# Mutations in an antibody Fv against leucine-rich repeat-containing protein 18-like

The starting design was a 241-residue antibody Fv modelled against leucine-rich repeat-containing protein 18-like from Sinocyclocheilus.

Target sequence: MQHNGEGEEEITLKMAKNALKVTVDGKRRLDLSNMAIATFPKCILKLCDIEELDLSHNLLKKIPDAIDKFVNLRLLDLHSNHLEQVPAAIGRLHNLYSLNLIRLMIQNYENKA

Starting design: VH: QVQLVQSGAEVKKPGSSVKVSCKASGGSISNSAISWVRQAPGQGLEWMGWIFSLLGLTNYAQKFQGRVIITADESSNTAYMELNSLKSEDTAVYYCAKGLSSPGGIIRFGQIGIFDIWGQGTMVTVSS VL: DIVLTQTPLSLPVSLGDQASISCRSSQSLYHSYGGNLLHWYLQKPGQSPKLLIYKASNRFSGVPDRFSGSGSGTDFTLKISRVEAEDLGVYFCSQNLNINSYTFGAGTKLELK

Folding the sequences together gives this model.
């Protein structure tokens, strides 16, 4: 894990484990929203049994193919980031039900929906 | 109202390919998934795959993996299904169908397999 | 693949009859986020299928209230309280539990005696 300048947030495994919670309906959720994350924290791949992952309100520009290691993922929240595309690996998340992928610009394109 | 209008009927020889178009009006195809479903004469419905062009994602039914290519062109608001290495068993009506959209800009991935709008169908006949 | 078994395959009726169509799934269609992911379509002769009921019991917009769906898990039922001539055709159940594998039942033909 490397720091390449100021303004980027590096998430350690300990920080990620502290952000784990169980929802009121019993789901294992990792909430890393609004943490100024610029690069997908690869350390969270060690938490691949989570059912919900919230990375919303960050500075992410891409999601790695390794996202497919979250085989139990049912909810993935990526809204309010800087994503221009998602990896094909998202299609391999066979249990995924809810994907919040709307960027700020995409909300303007989604008004008709 | 979204509407889906498909290209006309085709007669093909075994071993050839077919590419069926599905043009949307009244809404963008990029905001939901477009699936392709076929129906052989007197038979039931068979899902072939979907494309969600906003996400750049495709999925194919295992039976068609390697023979089907589903694409979309956002500038013409048109989805395409290409089926290669045609056999007589591929004789069917081919439908495009739109999955349910979610209001408010949240993509509910679990709703894209609920087909609220269907094209009129395209008959593809494969005969020697 | 999830197999959907419809019964009966042919249902002769008189206009005004109540009709009941069964769809049984080879595995539970319950999704913890989506509920029961079983849907019903009607295909009239020479037409494309049309959505009637989604998620077991929700009537799609414009569908008359004589149509109702019920069931959960593996066993689902579509009921028509008073069959009208416009209701004749083939009824299909479908499931979308996983994003890469959608399946349909073989269909039930509702036809006049």
């Amino acid at each position: 894990m490397q720091h390449n300048g100021e303004g980027e947030e590096e998430i350690t495994l300990k920080m990620a484990k502290n952000a784990l919670k169980v929802t009121v309906d019993g789901k294992r959720r990792l909430d890393l929203s609004n943490m100024a994350i610029a690069t997908f924290p690869k350390c969270i791949l060690k938490l691949c049994d989570i059912e919900e992952l919230d990375l919303s309100h960050n500075l992410l520009k891409k999601i790695p193919d390794a996202i497919d290691k979250f085989v139990n993922l049912r909810l993935l929240d990526l809204h309010s980031n800087h994503l221009e595309q998602v990896p094909a690996a998202i299609g391999r998340l066979h249990n995924l039900y809810s994907l919040n992928l709307i960027r700020l610009m995409i909300q303007n394109y989604e008004n008709k929906a | 109202q979204v509407q889906l209008v498909q290209s006309g009927a085709e007669v093909k020889k075994p071993g050839s390919s077919v590419k069926v178009s599905c043009k949307a009006s009244g809404g963008s195809i990029s905001n939901s998934a477009i699936s392709w479903v076929r129906q052989a004469p007197g038979q039931g419905l068979e899902w072939m795959g979907w494309i969600f062009s906003l996400l750049g994602l495709t999925n194919y039914a295992q039976k068609f993996q390697g023979r089907v290519i589903i694409t979309a062109d956002e500038s013409s608001n048109t989805a395409y299904m290409e089926l290669n290495s045609l056999k007589s068993e591929d004789t069917a009506v081919y439908y495009c169908a739109k999955g349910l959209s979610s209001p408010g800009g949240i993509i509910r991935f679990g709703q894209i397999g609920i087909f609220d709008i269907w094209g009129q169908g395209t008959m593809v006949t494969v005969s020697s | 693949d999830i197999v959907l078994t419809q019964t009966p395959l042919s249902l002769p009726v008189s206009l005004g009859d109540q009709a009941s169509i069964s769809c049984r799934s080879s595995q539970s269609l319950y999704h913890s986020y989506g509920g029961n992911l079983l849907h019903w379509y009607l295909q009239k002769p020479g037409q494309s299928p049309k959505l009637l009921i989604y998620k077991a019991s929700n009537r799609f917009s414009g569908v008359p209230d004589r149509f109702s769906g019920s069931g959960s898990g593996t066993d689902f039922t579509l009921k028509i309280s008073r069959v009208e001539a416009e209701d004749l055709g083939v009824y299909f159940c479908s499931q979308n539990l996983n994003i890469n594998s959608y399946t349909f039942g073989a269909g039930t033909k509702l036809e006049l005696k």

All structures and binding outcomes described here were predicted computationally, and none was measured. Binder residues are marked HC (heavy chain) or LC (light chain), and unmarked residues belong to the target. Numbering is sequential along each chain.

CDR-H3 lay along the target, with HC Ile107 and HC Phe109 forming backbone hydrogen bonds to Leu99 and Tyr97. In CDR-H2, HC Leu57 rested against the helical residues Ala88 and Ile90. CDR-L1 covered Tyr97 and a charged patch of Lys27, Glu52 and Arg74, while CDR-L3 met Gly91 and His94. Each trial was compared with the reference, the best design up to that point.

## Trial 1: LC N98R

Compared with the starting design, LC N98R produced tighter predicted binding. In CDR-L3, LC Asn98 had only grazed His94 and Asn95, whereas the arginine lay against His94, probably because of its longer reach. The mutation was carried forward.

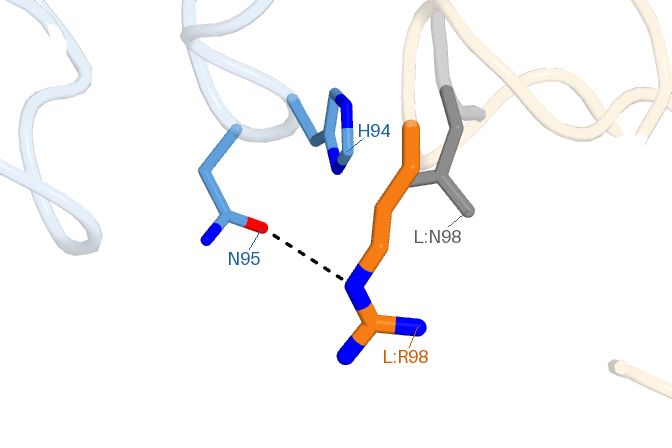
LC N98R is shown with the old side chain in gray, the new one in orange, and target His94 and Asn95 in blue. Dashes in these pictures mark polar contacts in a single prediction; only those that persist from model to model count as bonds in the text.

## Trial 2: HC L55A and HC G110Y

With HC L55A and HC G110Y, the binder was predicted to bind far less tightly. HC Leu55 in CDR-H2 had lightly touched Val86, Leu99 and Leu101, and HC Gly110 in CDR-H3 had brushed Tyr97. The variant could not be placed reliably. Lost hydrophobic cover or crowding by the tyrosine may have been responsible, but the two were not separated. Both mutations were discarded.

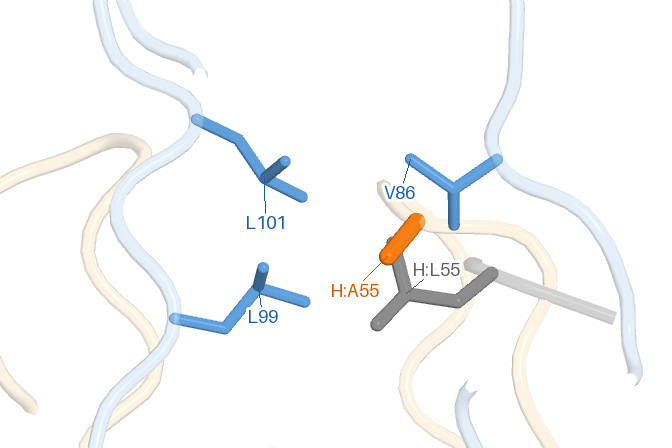
HC L55A is shown with target Val86, Leu99 and Leu101.

## Trial 3: LC N100F

LC N100F was expected to weaken binding greatly and was rejected. LC Asn100 in CDR-L3 had rested against His94 and hydrogen-bonded to it. Phenylalanine is bulkier and its side chain cannot make that bond, which may explain why no dependable binding arrangement emerged.

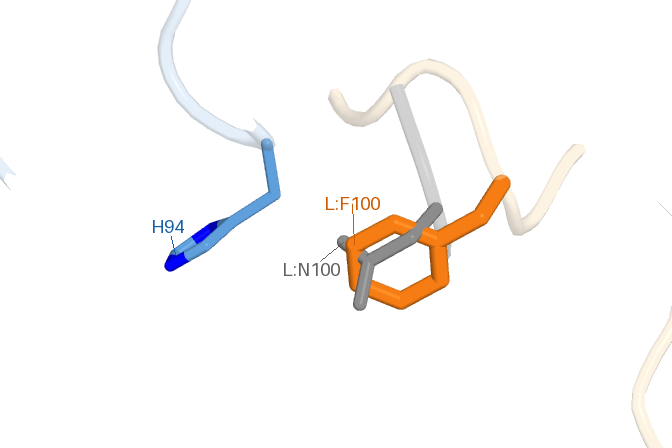
LC N100F is shown with target His94.

## Trial 4: HC L57K

For HC L57K, the prediction was much weaker binding, and the reference stood. The leucine had covered Ala88 and Ile90, while the variant's position on the target was uncertain. This nonpolar helical patch probably offered nothing to offset the cost of burying a charge.

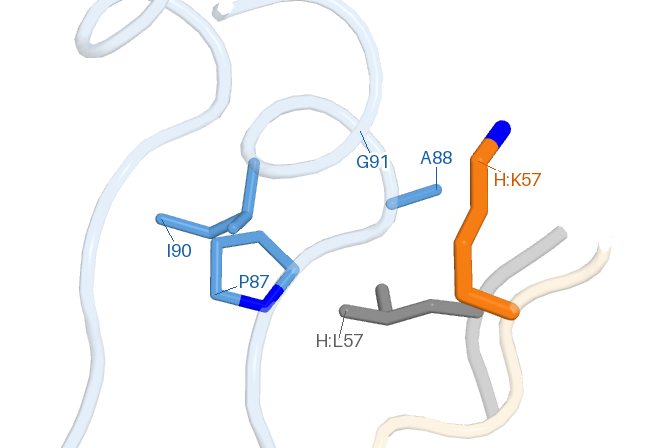
HC L57K is shown with target Pro87, Ala88, Ile90 and Gly91.

## Trial 5: LC N100R

After LC N100R, computed binding deteriorated sharply, and the asparagine was retained. No reliable complex showed what became of the His94 contact. Arginine can donate hydrogen bonds, yet it fared as phenylalanine had, suggesting that the site needed a compact side chain with suitable geometry.

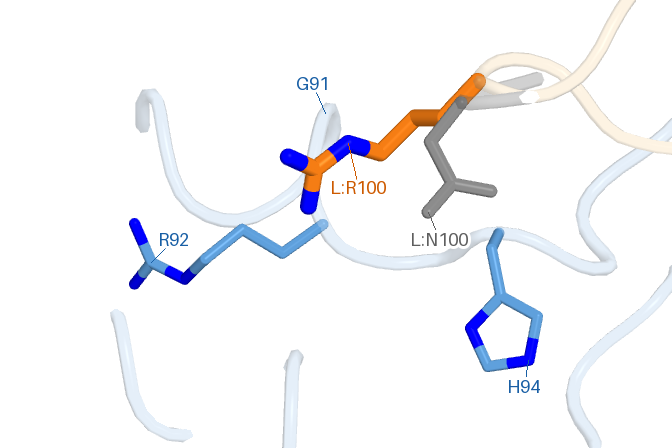
LC N100R is shown with target Gly91, Arg92 and His94.

## Trial 6: LC R98G

Relative to the reference, LC R98G produced far looser predicted binding and was dropped. It removed the side chain that had lain against His94 and left the binder's placement unresolved. Glycine may also have made CDR-L3 too flexible.

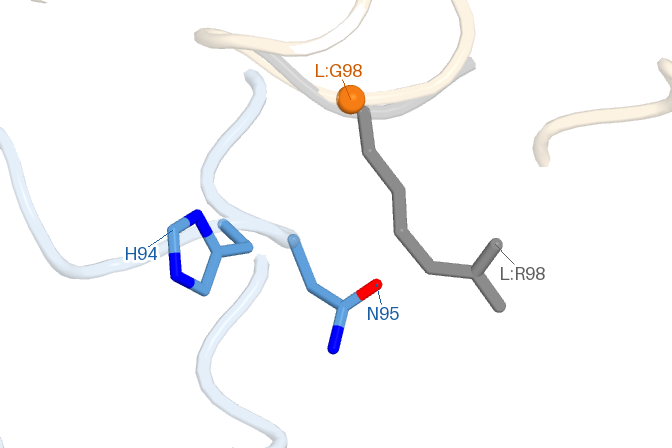
LC R98G is shown with target His94 and Asn95.

## Trial 7: LC Y33G

With LC Y33G, the modelled binder appeared to hold the target less tightly. The CDR-L1 tyrosine had contacted Lys27, Arg74, Leu75 and Tyr97 and hydrogen-bonded to Glu52, whereas glycine only skimmed Tyr97. A new contact between HC Leu55 and Val86 apparently did not make up for the missing ring. The tyrosine was kept.

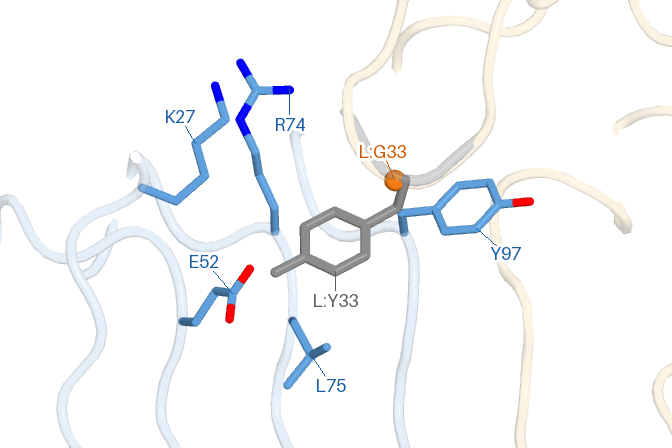
LC Y33G is shown with target Lys27, Glu52, Arg74, Leu75 and Tyr97.

## Trial 8: LC G34D

LC G34D was predicted to weaken binding and was not adopted. Both residues made only marginal contact with Tyr97, but their CDR-L1 neighbours changed. LC Ser32 gained a hydrogen bond to Lys27, while LC His31 lost its Arg74 contact and its bond to the Asn95 backbone, and LC Tyr33 lost its packing against Glu52. Glycine may have permitted a loop shape that aspartate disturbed.

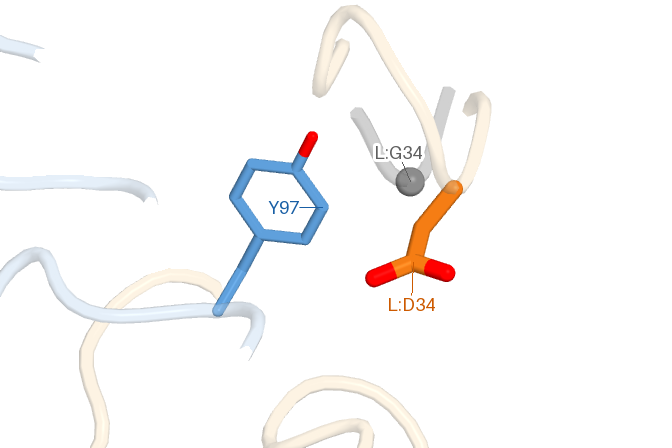
LC G34D is shown with target Tyr97.

## Trial 9: HC T58E and LC S32D

For HC T58E with LC S32D, the prediction was improved binding. HC position 58, in CDR-H2, made no consistent target contact before or after. LC Ser32 had rested against Lys27, and the aspartate kept that contact while adding salt bridges to Lys27 and Arg74. Elsewhere, HC Leu55 gained contact with Leu101, LC His31 lost Arg74, and LC Tyr33 lost Leu75. Charge pairing was a plausible explanation, although this trial alone could not apportion the gain. Both mutations were carried forward.

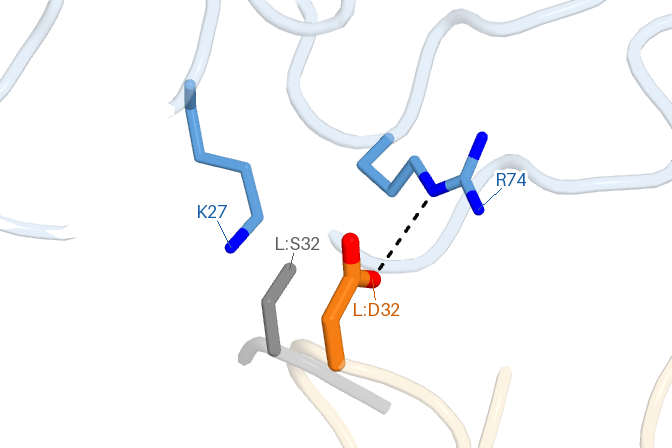
LC S32D is shown with target Lys27 and Arg74.

## Trial 10: HC F109I and LC D32F

After HC F109I and LC D32F, computed binding fell far below that of the reference. HC Ile109 retained the Leu96 and Tyr97 contacts, including the backbone bond, but no longer reached Leu99. LC Phe32 lay against Asp25, and the salt bridges were gone. HC Gly110 gained a backbone bond to Tyr97 and LC Tyr33 regained Leu75, but HC contacts with Leu101 and Ile102 were lost, including a backbone bond from HC Gly105. Either mutation could have caused the decline, and neither was kept.

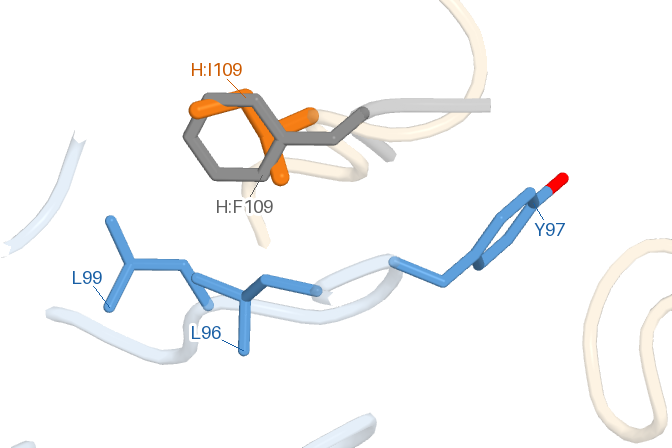
HC F109I is shown with target Leu96, Tyr97 and Leu99.

## Trial 11: LC D32S

Compared with the reference, LC D32S produced looser predicted binding. Serine made only glancing contact with Lys27 and Arg74, although LC His31 recovered Arg74 and LC Tyr33 recovered Leu75. Because HC Glu58 remained, this reversion isolated a benefit from the aspartate, most likely its salt bridges. The aspartate stayed.

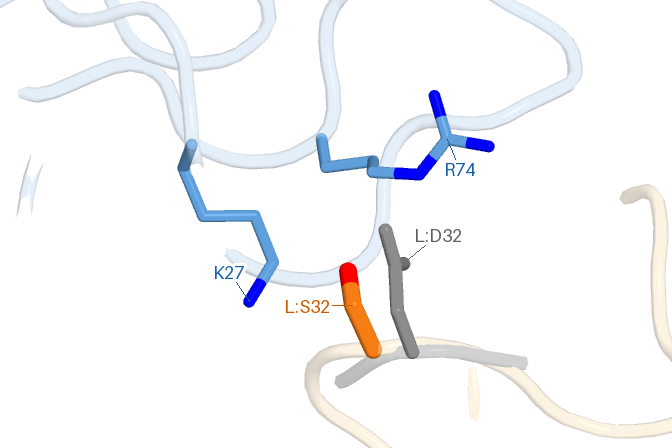
LC D32S is shown with target Lys27 and Arg74.

## Trial 12: LC H31L and LC G34M

With LC H31L and LC G34M, the binder was expected to bind much less tightly, and the pair was rejected. LC His31 had bonded to the Asn95 backbone and leaned on Tyr97, which LC Gly34 grazed. The variant's contacts could not be established. Loss of a polar group or added bulk in CDR-L1 may have contributed.

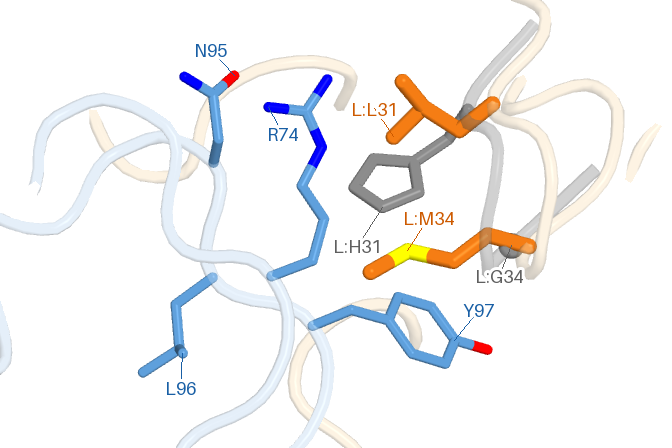
LC H31L and LC G34M are laid onto the earlier design's pose, with target Arg74, Asn95, Leu96 and Tyr97.

## Trial 13: LC H31N

LC H31N was predicted to strengthen binding and became the reference. Asparagine kept the Tyr97 contact and hydrogen-bonded to Arg74 in place of the Asn95 backbone, while LC Tyr33 regained Leu75. However, LC Lys55 lost its bond to Tyr97, and LC Asp32 lost its packing against Lys27 and came near the like-charged Asp25. The smaller amide may have fitted better beside Arg74, but these mixed changes did not fully explain the gain.

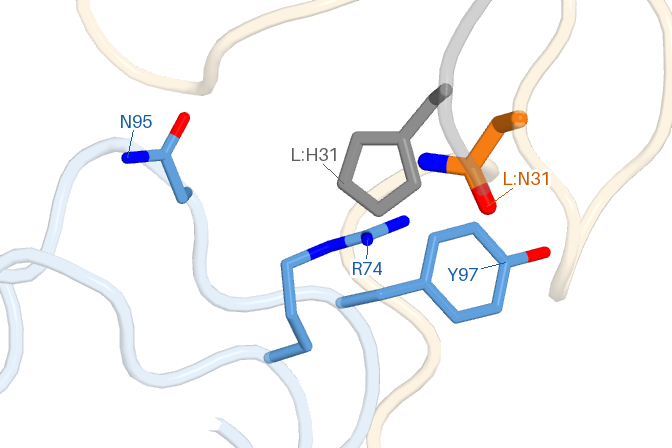
LC H31N is shown with target Arg74, Asn95 and Tyr97.

## Trial 14: HC R108Y and HC D116G

For HC R108Y with HC D116G, both in CDR-H3, modelled binding improved. HC Arg108 had lain against Tyr97, and the tyrosine extended that contact to the strand residue Ser98. HC position 116 had no lasting target contact in either form. Broader packing by the ring may have helped, but an indirect effect of the glycine could not be excluded. Both mutations were retained.

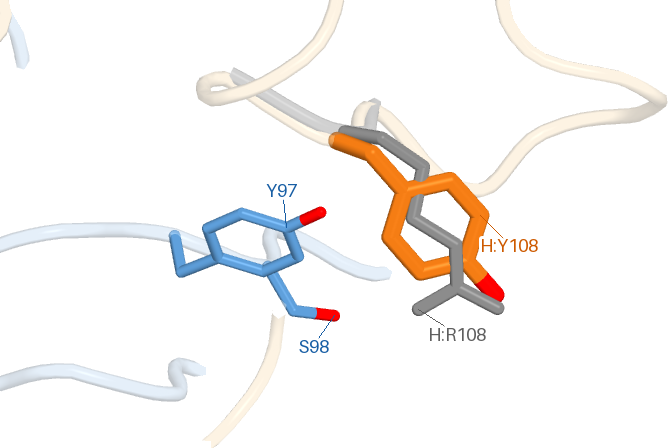
HC R108Y is shown with target Tyr97 and Ser98.

## Final design

The best design came from trial 14 and carried HC T58E, R108Y and D116G together with LC H31N, S32D and N98R. Its predicted binding was far better than that of the start, and its interface was modelled with confidence.

Final sequence: VH: QVQLVQSGAEVKKPGSSVKVSCKASGGSISNSAISWVRQAPGQGLEWMGWIFSLLGLENYAQKFQGRVIITADESSNTAYMELNSLKSEDTAVYYCAKGLSSPGGIIYFGQIGIFGIWGQGTMVTVSS VL: DIVLTQTPLSLPVSLGDQASISCRSSQSLYNDYGGNLLHWYLQKPGQSPKLLIYKASNRFSGVPDRFSGSGSGTDFTLKISRVEAEDLGVYFCSQNLRINSYTFGAGTKLELK

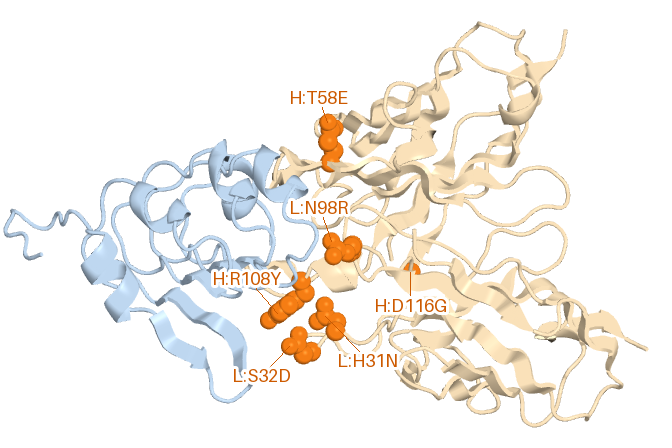
The final complex is shown with the target in pale blue, the binder in pale orange, and side chains that differ from the start as orange spheres.

## What the predictions favored

The predictions favored an interface centred on Tyr97. CDR-H3 paired its backbone with Tyr97, Leu99 and Leu101 and presented aromatic rings at HC 108 and 109, although neither position was mutated alone. In CDR-L1, the preferred residues were a small polar amide at LC 31, an acid at LC 32 facing Lys27 and Arg74, and a tyrosine at LC 33 reaching Glu52. His94 was best served by a long arginine at LC 98 and a compact asparagine at LC 100, and the Ala88 and Ile90 patch by hydrophobic HC Leu57.

The predictions disfavored positive charge at HC 57, bulk at LC 100, glycine at LC 33 or 98, and loss of the acid at LC 32. Replacing LC Gly34 or HC Gly110 also accompanied weaker predicted binding, though only LC G34D was tested by itself.